# Designing a nanobody against a Paraglaciecola YqcC family protein

The target is a YqcC family protein from Paraglaciecola.

Target sequence: MPRSYSEVEIQLEKLTENLQNTGLWSDKQPSQEAMASVVPFAVDTMPLENWLQFIFIPNMRELIKNKLPLPSKLKILPIAELSFVHVANKQFLLTNIRNIDELFDGELDE

Starting nanobody: QVQLQESGGGLVQPGGSLRLSCAASGTSLEFSVMGWYRQAPGKERELVASINGDGGTAYAESVEGRFTISRDNVKNTLYLQMNSLKPEDTAMYYCRDFFINSWGQGTQVTVSS

This is the structural model for those sequences.
Amino acid sequence: MPRSYSEVEIQLEKLTENLQNTGLWSDKQPSQEAMASVVPFAVDTMPLENWLQFIFIPNMRELIKNKLPLPSKLKILPIAELSFVHVANKQFLLTNIRNIDELFDGELDE
Amino acid sequence: QVQLQESGGGLVQPGGSLRLSCAASGTSLEFSVMGWYRQAPGKERELVASINGDGGTAYAESVEGRFTISRDNVKNTLYLQMNSLKPEDTAMYYCRDFFINSWGQGTQVTVSS
């Protein structure tokens, strides 16, 4: 069985709060063309915080809702450290992203 | 540009088998959740099977025991082995990377006597 869906949902809720608290949460979805990016993290069409808000969080919640397998590995933290270098009060946000990556480390089974 | 390209569809008699492939250049199958969806005419797309990087899988009830999802991380290719095909399996089949918000053109599977 995958790592607990409830643990993941808690971290996604914290991620939403941290994006809001740092001023990175947007009221407006990126364009249809930007949302259609096939590049990892959509780095060619949107800033990382938009990918987190409009692609990562909703799709993770879809996996949870349908009881589908969760990712076995995530590596968001390295790009987040680069993307958020100038963000005020980023420490809670970066800690949250580290915790998310660690939930999906394949070496944590058992 | 990175694309998901489905192939392997065709016309087959009830009880037959097909193997679908999805070439995923640019996507790392190890780091993503991948899935096969299907859409019959006039119906919503529905999940058929999904697989994560560790081989964890889930299947729609209607295909469990008949379909097998698998991946080849070296070739970066997703597969769907479909056995004991039935007319209700007739649909356009799409592969999906859950962290990409776009779809390919799909591959048609038609099961007819």
């Amino acid at each position: 069985m995958p790592r607990s869906y409830s643990e993941v949902e808690i971290q996604l809720e914290k991620l939403t709060e941290n994006l809001q608290n740092t001023g990175l949460w947007s009221d407006k979805q990126p364009s249809q063309e930007a949302m259609a990016s096939v590049v990892p993290f959509a780095v060619d069409t949107m800033p990382l915080e938009n990918w987190l808000q409009f692609i990562f969080i909703p799709n993770m919640r879809e996996l949870i809702k349908n009881k589908l397998p969760l990712p076995s590995k995530l590596k968001i933290l390295p790009i987040a450290e680069l993307s958020f270098v100038h963000v005020a009060n980023k420490q809670f946000l970066l800690t949250n992203i580290r915790n998310i990556d660690e939930l999906f480390d394949g070496e944590l089974d058992e | 540009q990175v694309q998901l390209q489905e192939s392997g569809g065709g016309l087959v008699q009830p009880g037959g088998s097909l193997r679908l492939s999805c070439a995923a250049s640019g996507t790392s199958l190890e780091f993503s959740v991948m899935g096969w969806y299907r859409q019959a005419p006039g119906k919503e797309r529905e999940l058929v099977a999904s697989i994560n990087g560790d081989g964890g899988t889930a299947y729609a009830e209607s295909v469990e025991g008949r379909f097998t999802i698998s991946r080849d991380n070296v070739k970066n290719t997703l597969y769907l082995q479909m056995n004991s095909l039935k007319p209700e399996d007739t649909a356009m089949y799409y592969c999906r990377d859950f962290f990409i918000n776009s779809w390919g053109q799909g591959t048609q599977v038609t099961v007819s006597s």

All structures here are model-generated, and every effect on binding is predicted from them rather than measured.

## S50W

What does tryptophan do in place of the nanobody's CDR2 serine? S50W is predicted to be severely damaging. The serine only grazes target L68 and P69, and with tryptophan the model finds no reliable binding arrangement. The double ring is probably too big for the space.

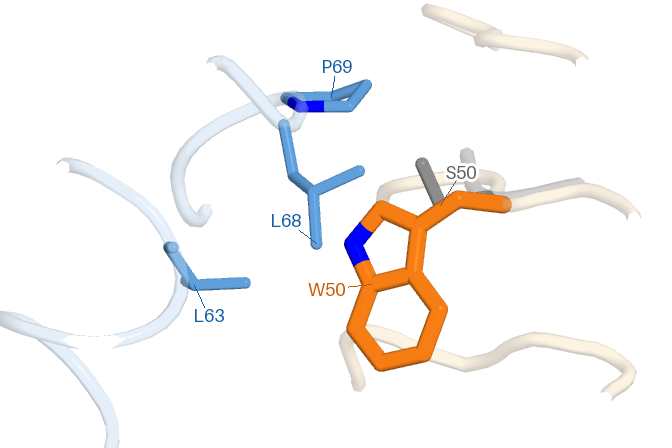
S50W beside target L63, L68 and P69, with the old side chain gray, the new one orange and target residues blue. Each close-up shows one of several predicted models, with close polar atoms joined by dashes; the description keeps to bonds found in a majority of the models.

## A58Q

How does glutamine compare with alanine later in CDR2? A58Q scores below the template, the best design so far. Alanine rests against target P69, while glutamine reaches L68 too. A polar amide may be a poor partner for these nonpolar residues despite the added contact.

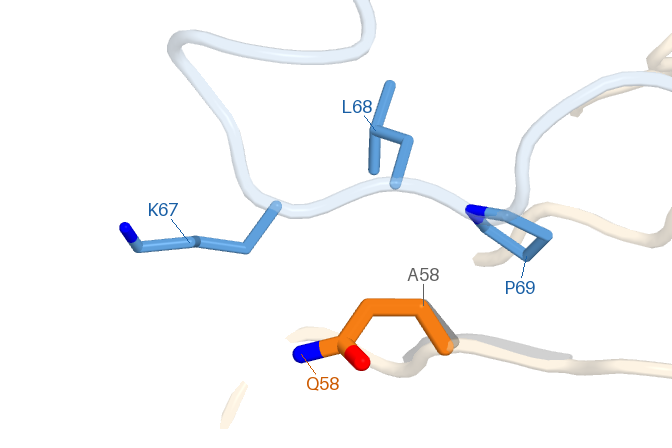
A58Q near target K67, L68 and P69.

## V33L

What happens when a CDR1 valine grows by one carbon? V33L is far less likely to bind, by the model. Valine nestles against target L63, L70 and P71, but the leucine variant cannot be placed with confidence. Both residues are hydrophobic, so size or branching is the likely problem.

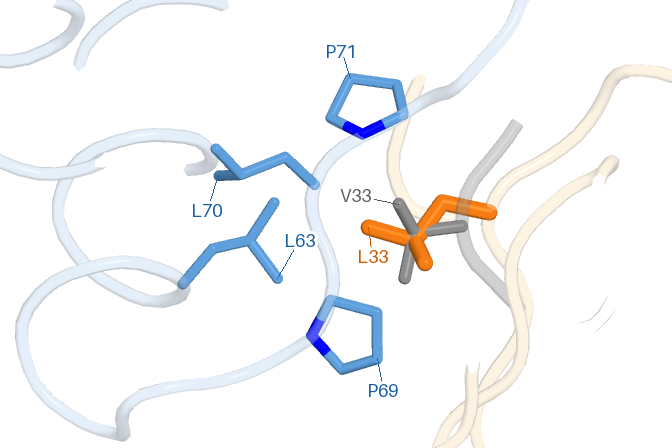
V33L among target L63, P69, L70 and P71.

## S50I

Does isoleucine suit position 50 in CDR2? S50I is predicted to be advantageous and becomes the template. Where serine hardly reaches target L68 and P69, isoleucine packs against both, plausibly filling a hydrophobic gap too small for tryptophan.

In the nanobody's CDR3, F99 gains a backbone hydrogen bond to target W51 and contact with L74. Nanobody N101 now meets target I55, although nanobody F98 loses target L68.

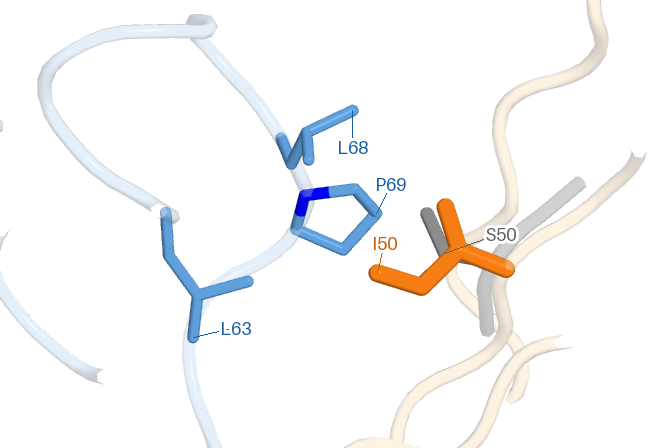
S50I beside target L63, L68 and P69.

## N101W

How does tryptophan fare in place of the CDR3 asparagine? N101W scores far below the template. Asparagine touches target M35 and I55, whereas tryptophan keeps only M35. Nanobody F99 also loses its links to target W51 and L74, suggesting that the bulky ring displaces the loop.

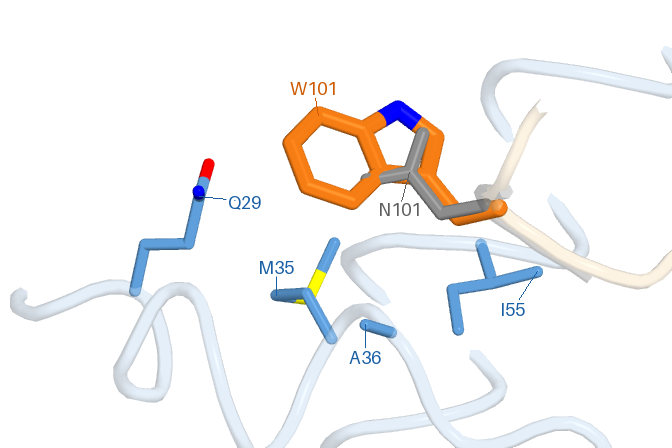
N101W with target Q29, M35, A36 and I55.

## R96K

What if CDR3 trades one positive residue for another? R96K is predicted to be highly damaging. The template's arginine forms a salt bridge with target E62 and a hydrogen bond with N59, while lysine holds no lasting contact. Charge alone seems insufficient without arginine's reach and broad hydrogen-bonding tip.

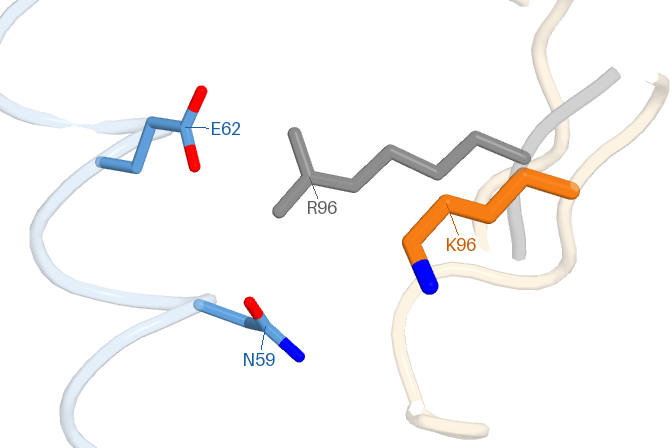
R96K alongside target N59 and E62.

## N52R

Can arginine stand in for the CDR2 asparagine? By the model, N52R is much less likely to bind. Asparagine lies against target P69 and hydrogen-bonds to the backbone of L70; arginine yields no dependable complex. Such a close approach to the backbone probably calls for a short polar side chain.

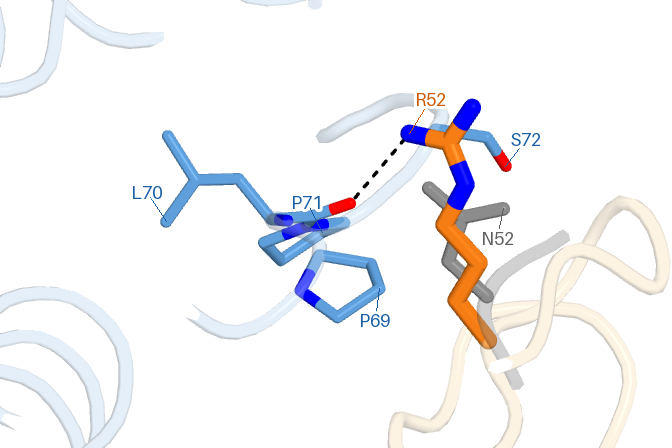
N52R near target P69, L70, P71 and S72.

## N101Y

What does tyrosine do at position 101 in CDR3? N101Y scores above the template and is carried forward with S50I. Tyrosine touches the same target residues as asparagine, M35 and I55, so the contacts alone do not explain the gain. Its ring may cover these hydrophobic side chains more fully, without tryptophan's bulk.

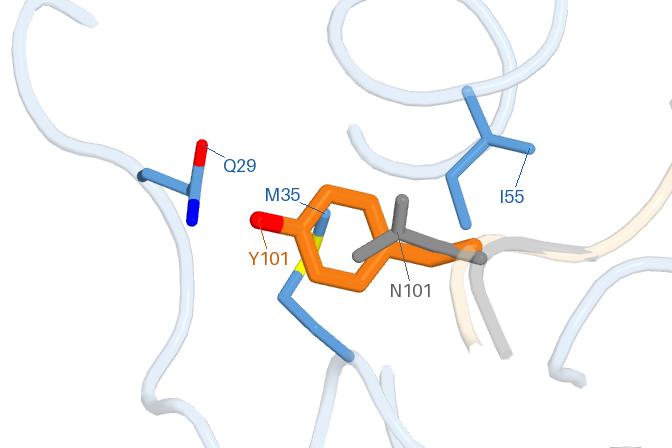
N101Y with target Q29, M35 and I55.

## R96Y

And tyrosine at position 96 in the same loop? R96Y is predicted to be strongly damaging. Arginine's bonds to target N59 and E62 give way to a complex the model cannot resolve confidently. Neutral tyrosine cannot form the salt bridge, and together with lysine's result this suggests that both charge and shape matter.

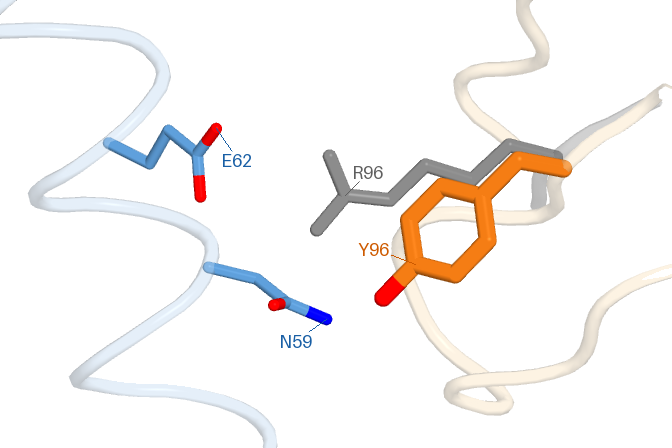
R96Y alongside target N59 and E62.

## F98I

Is isoleucine interchangeable with phenylalanine at CDR3 position 98? F98I scores far below the template. Phenylalanine presses against target N59 and L63, and its backbone hydrogen-bonds to N59. Isoleucine retains only L63.

Nanobody V33 also loses target L63 and L70, and nanobody R96 loses its bond to N59. New contacts between the nanobody's N-terminus and target V38, plus a salt bridge from nanobody D54 to target R3, do not compensate. The ring may seat the surrounding interface.

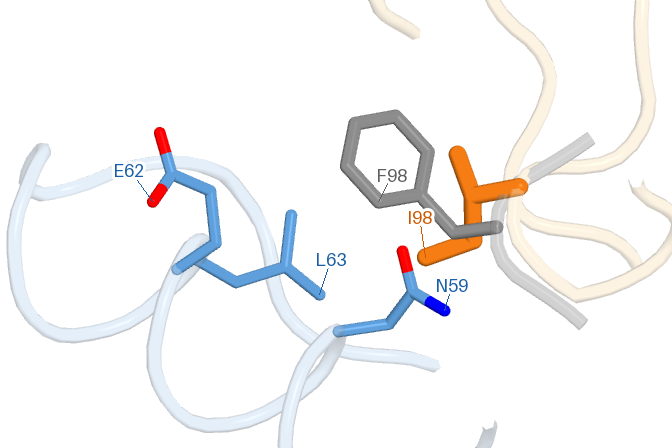
F98I beside target N59, E62 and L63.

## F31Y

What comes of adding a hydroxyl to the CDR1 phenylalanine? F31Y is predicted to be tolerated, scoring about level with the template, which stays unchanged. Either ring lies against target K73. A hydrogen bond appears between nanobody framework Y37 and target E62, without evident benefit.

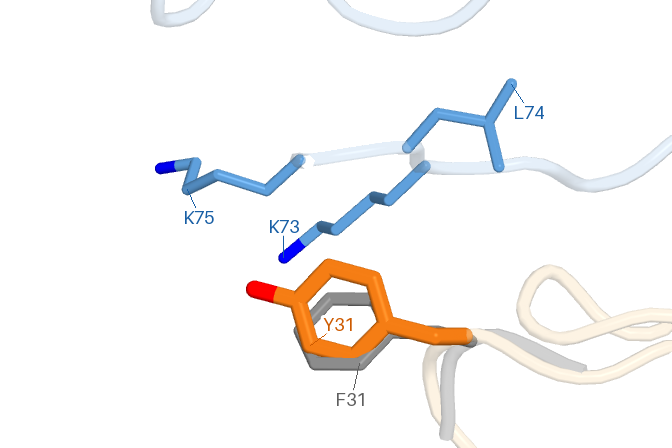
F31Y near target K73, L74 and K75.

## G56N

Does a side chain at CDR2 position 56 make a difference? G56N is about as likely to bind as the template, by the model, and is not kept. Glycine skims target P69, and asparagine only brushes P69 and M1, consistent with a position at the interface's edge.

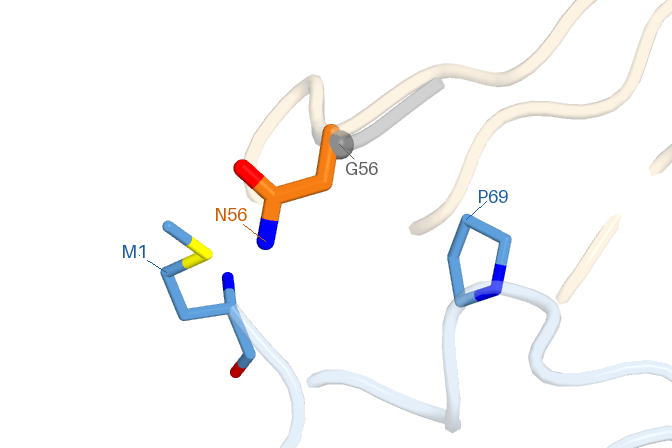
G56N with target M1 and P69.

## Y101M

How does flexible methionine compare with the CDR3 tyrosine? Y101M is predicted to be very damaging. Methionine keeps target I55 but loses M35. Nanobody R96 lets go of target N59 and E62, and nanobody V33 loses target L70.

Nanobody V2 picks up target V38 and P40, and nanobody F99 meets target N59, but these gains fall short. Tyrosine's ring may help keep distant contacts aligned.

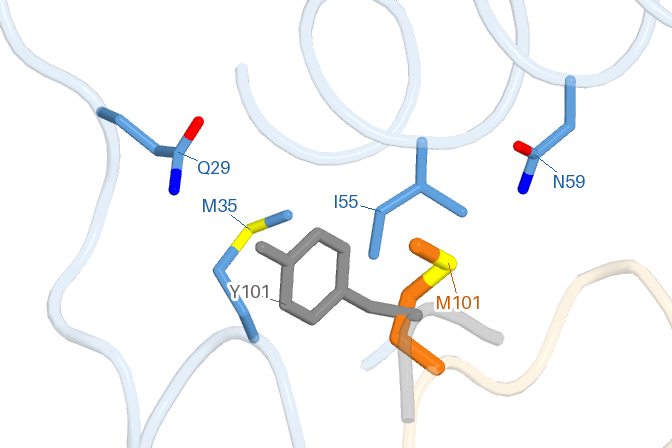
Y101M among target Q29, M35, I55 and N59.

## G53P

What if proline replaces the glycine at CDR2 position 53? G53P scores far below the template. Glycine makes only glancing contact with target S72, yet the proline variant has no convincing docked position. Proline restricts the backbone and may distort the loop next to nanobody N52.

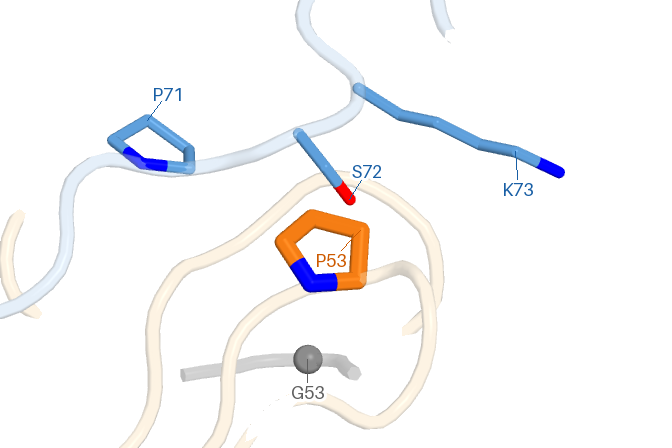
G53P beside target P71, S72 and K73.

## Y101L

Does leucine suit CDR3 position 101? The model rates Y101L much less likely to bind. Tyrosine's packing on target M35 and I55 dwindles to faint contact with those residues and N59. The nanobody shifts, its R96 losing target N59 and E62 and its V33 losing target L70. As with methionine, hydrophobicity alone appears insufficient.

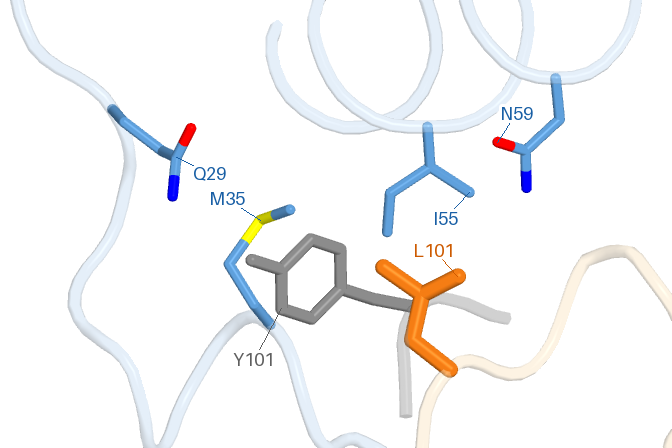
Y101L among target Q29, M35, I55 and N59.

## S102L

What about leucine in place of the neighboring CDR3 serine? The S102L replacement is predicted to be severely damaging. Serine lightly touches target M35 and A36, while leucine settles against V38 instead. These contacts do not explain so large a drop.

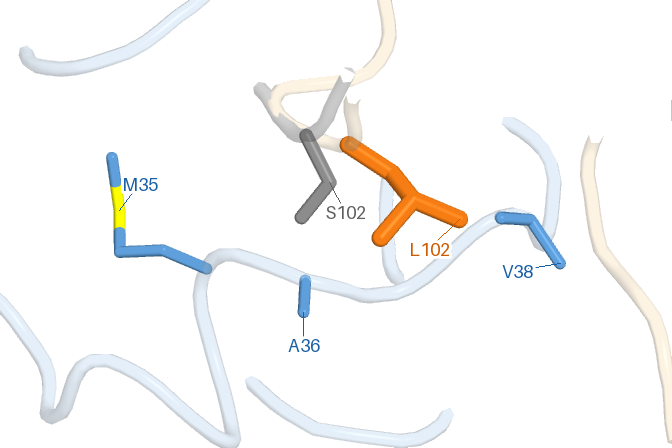
S102L near target M35, A36 and V38.

## The final design: S50I/N101Y

The best design carries S50I/N101Y. It scores far above the starting nanobody, and its interface is predicted with confidence.

Final sequence: QVQLQESGGGLVQPGGSLRLSCAASGTSLEFSVMGWYRQAPGKERELVAIINGDGGTAYAESVEGRFTISRDNVKNTLYLQMNSLKPEDTAMYYCRDFFIYSWGQGTQVTVSS

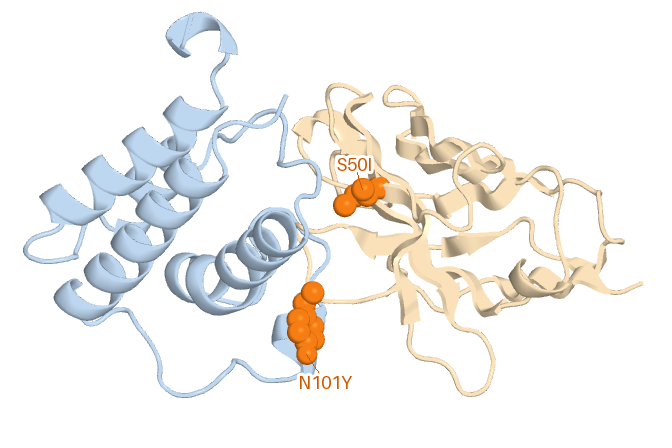
The final complex, with the target pale blue, the nanobody pale orange and the S50I/N101Y side chains as orange spheres.

## What this target wants from a binder

Around target L63 and L68 through P71, the predictions favor closely fitted hydrophobic side chains on the nanobody: valine at 33, isoleucine at 50 and alanine at 58. Nanobody N52 adds a hydrogen bond to the target backbone.

In CDR3, they favor arginine at 96 for target N59 and E62, and phenylalanine at 98 for target N59 and L63. At 101, facing target M35 and I55, tyrosine is the best residue tried. Nanobody F99 contacts target W51, F56, P71 and L74, though no variant tests it.

Nanobody positions 31 and 56 tolerate the replacements tried. The predictions argue against oversized residues at 33, 50 and 52, glutamine at 58, proline at 53 and leucine at 102. They also warn against assuming that similar residues are equivalent: keeping only the charge at 96, or only the hydrophobicity at 98 or 101, is not enough.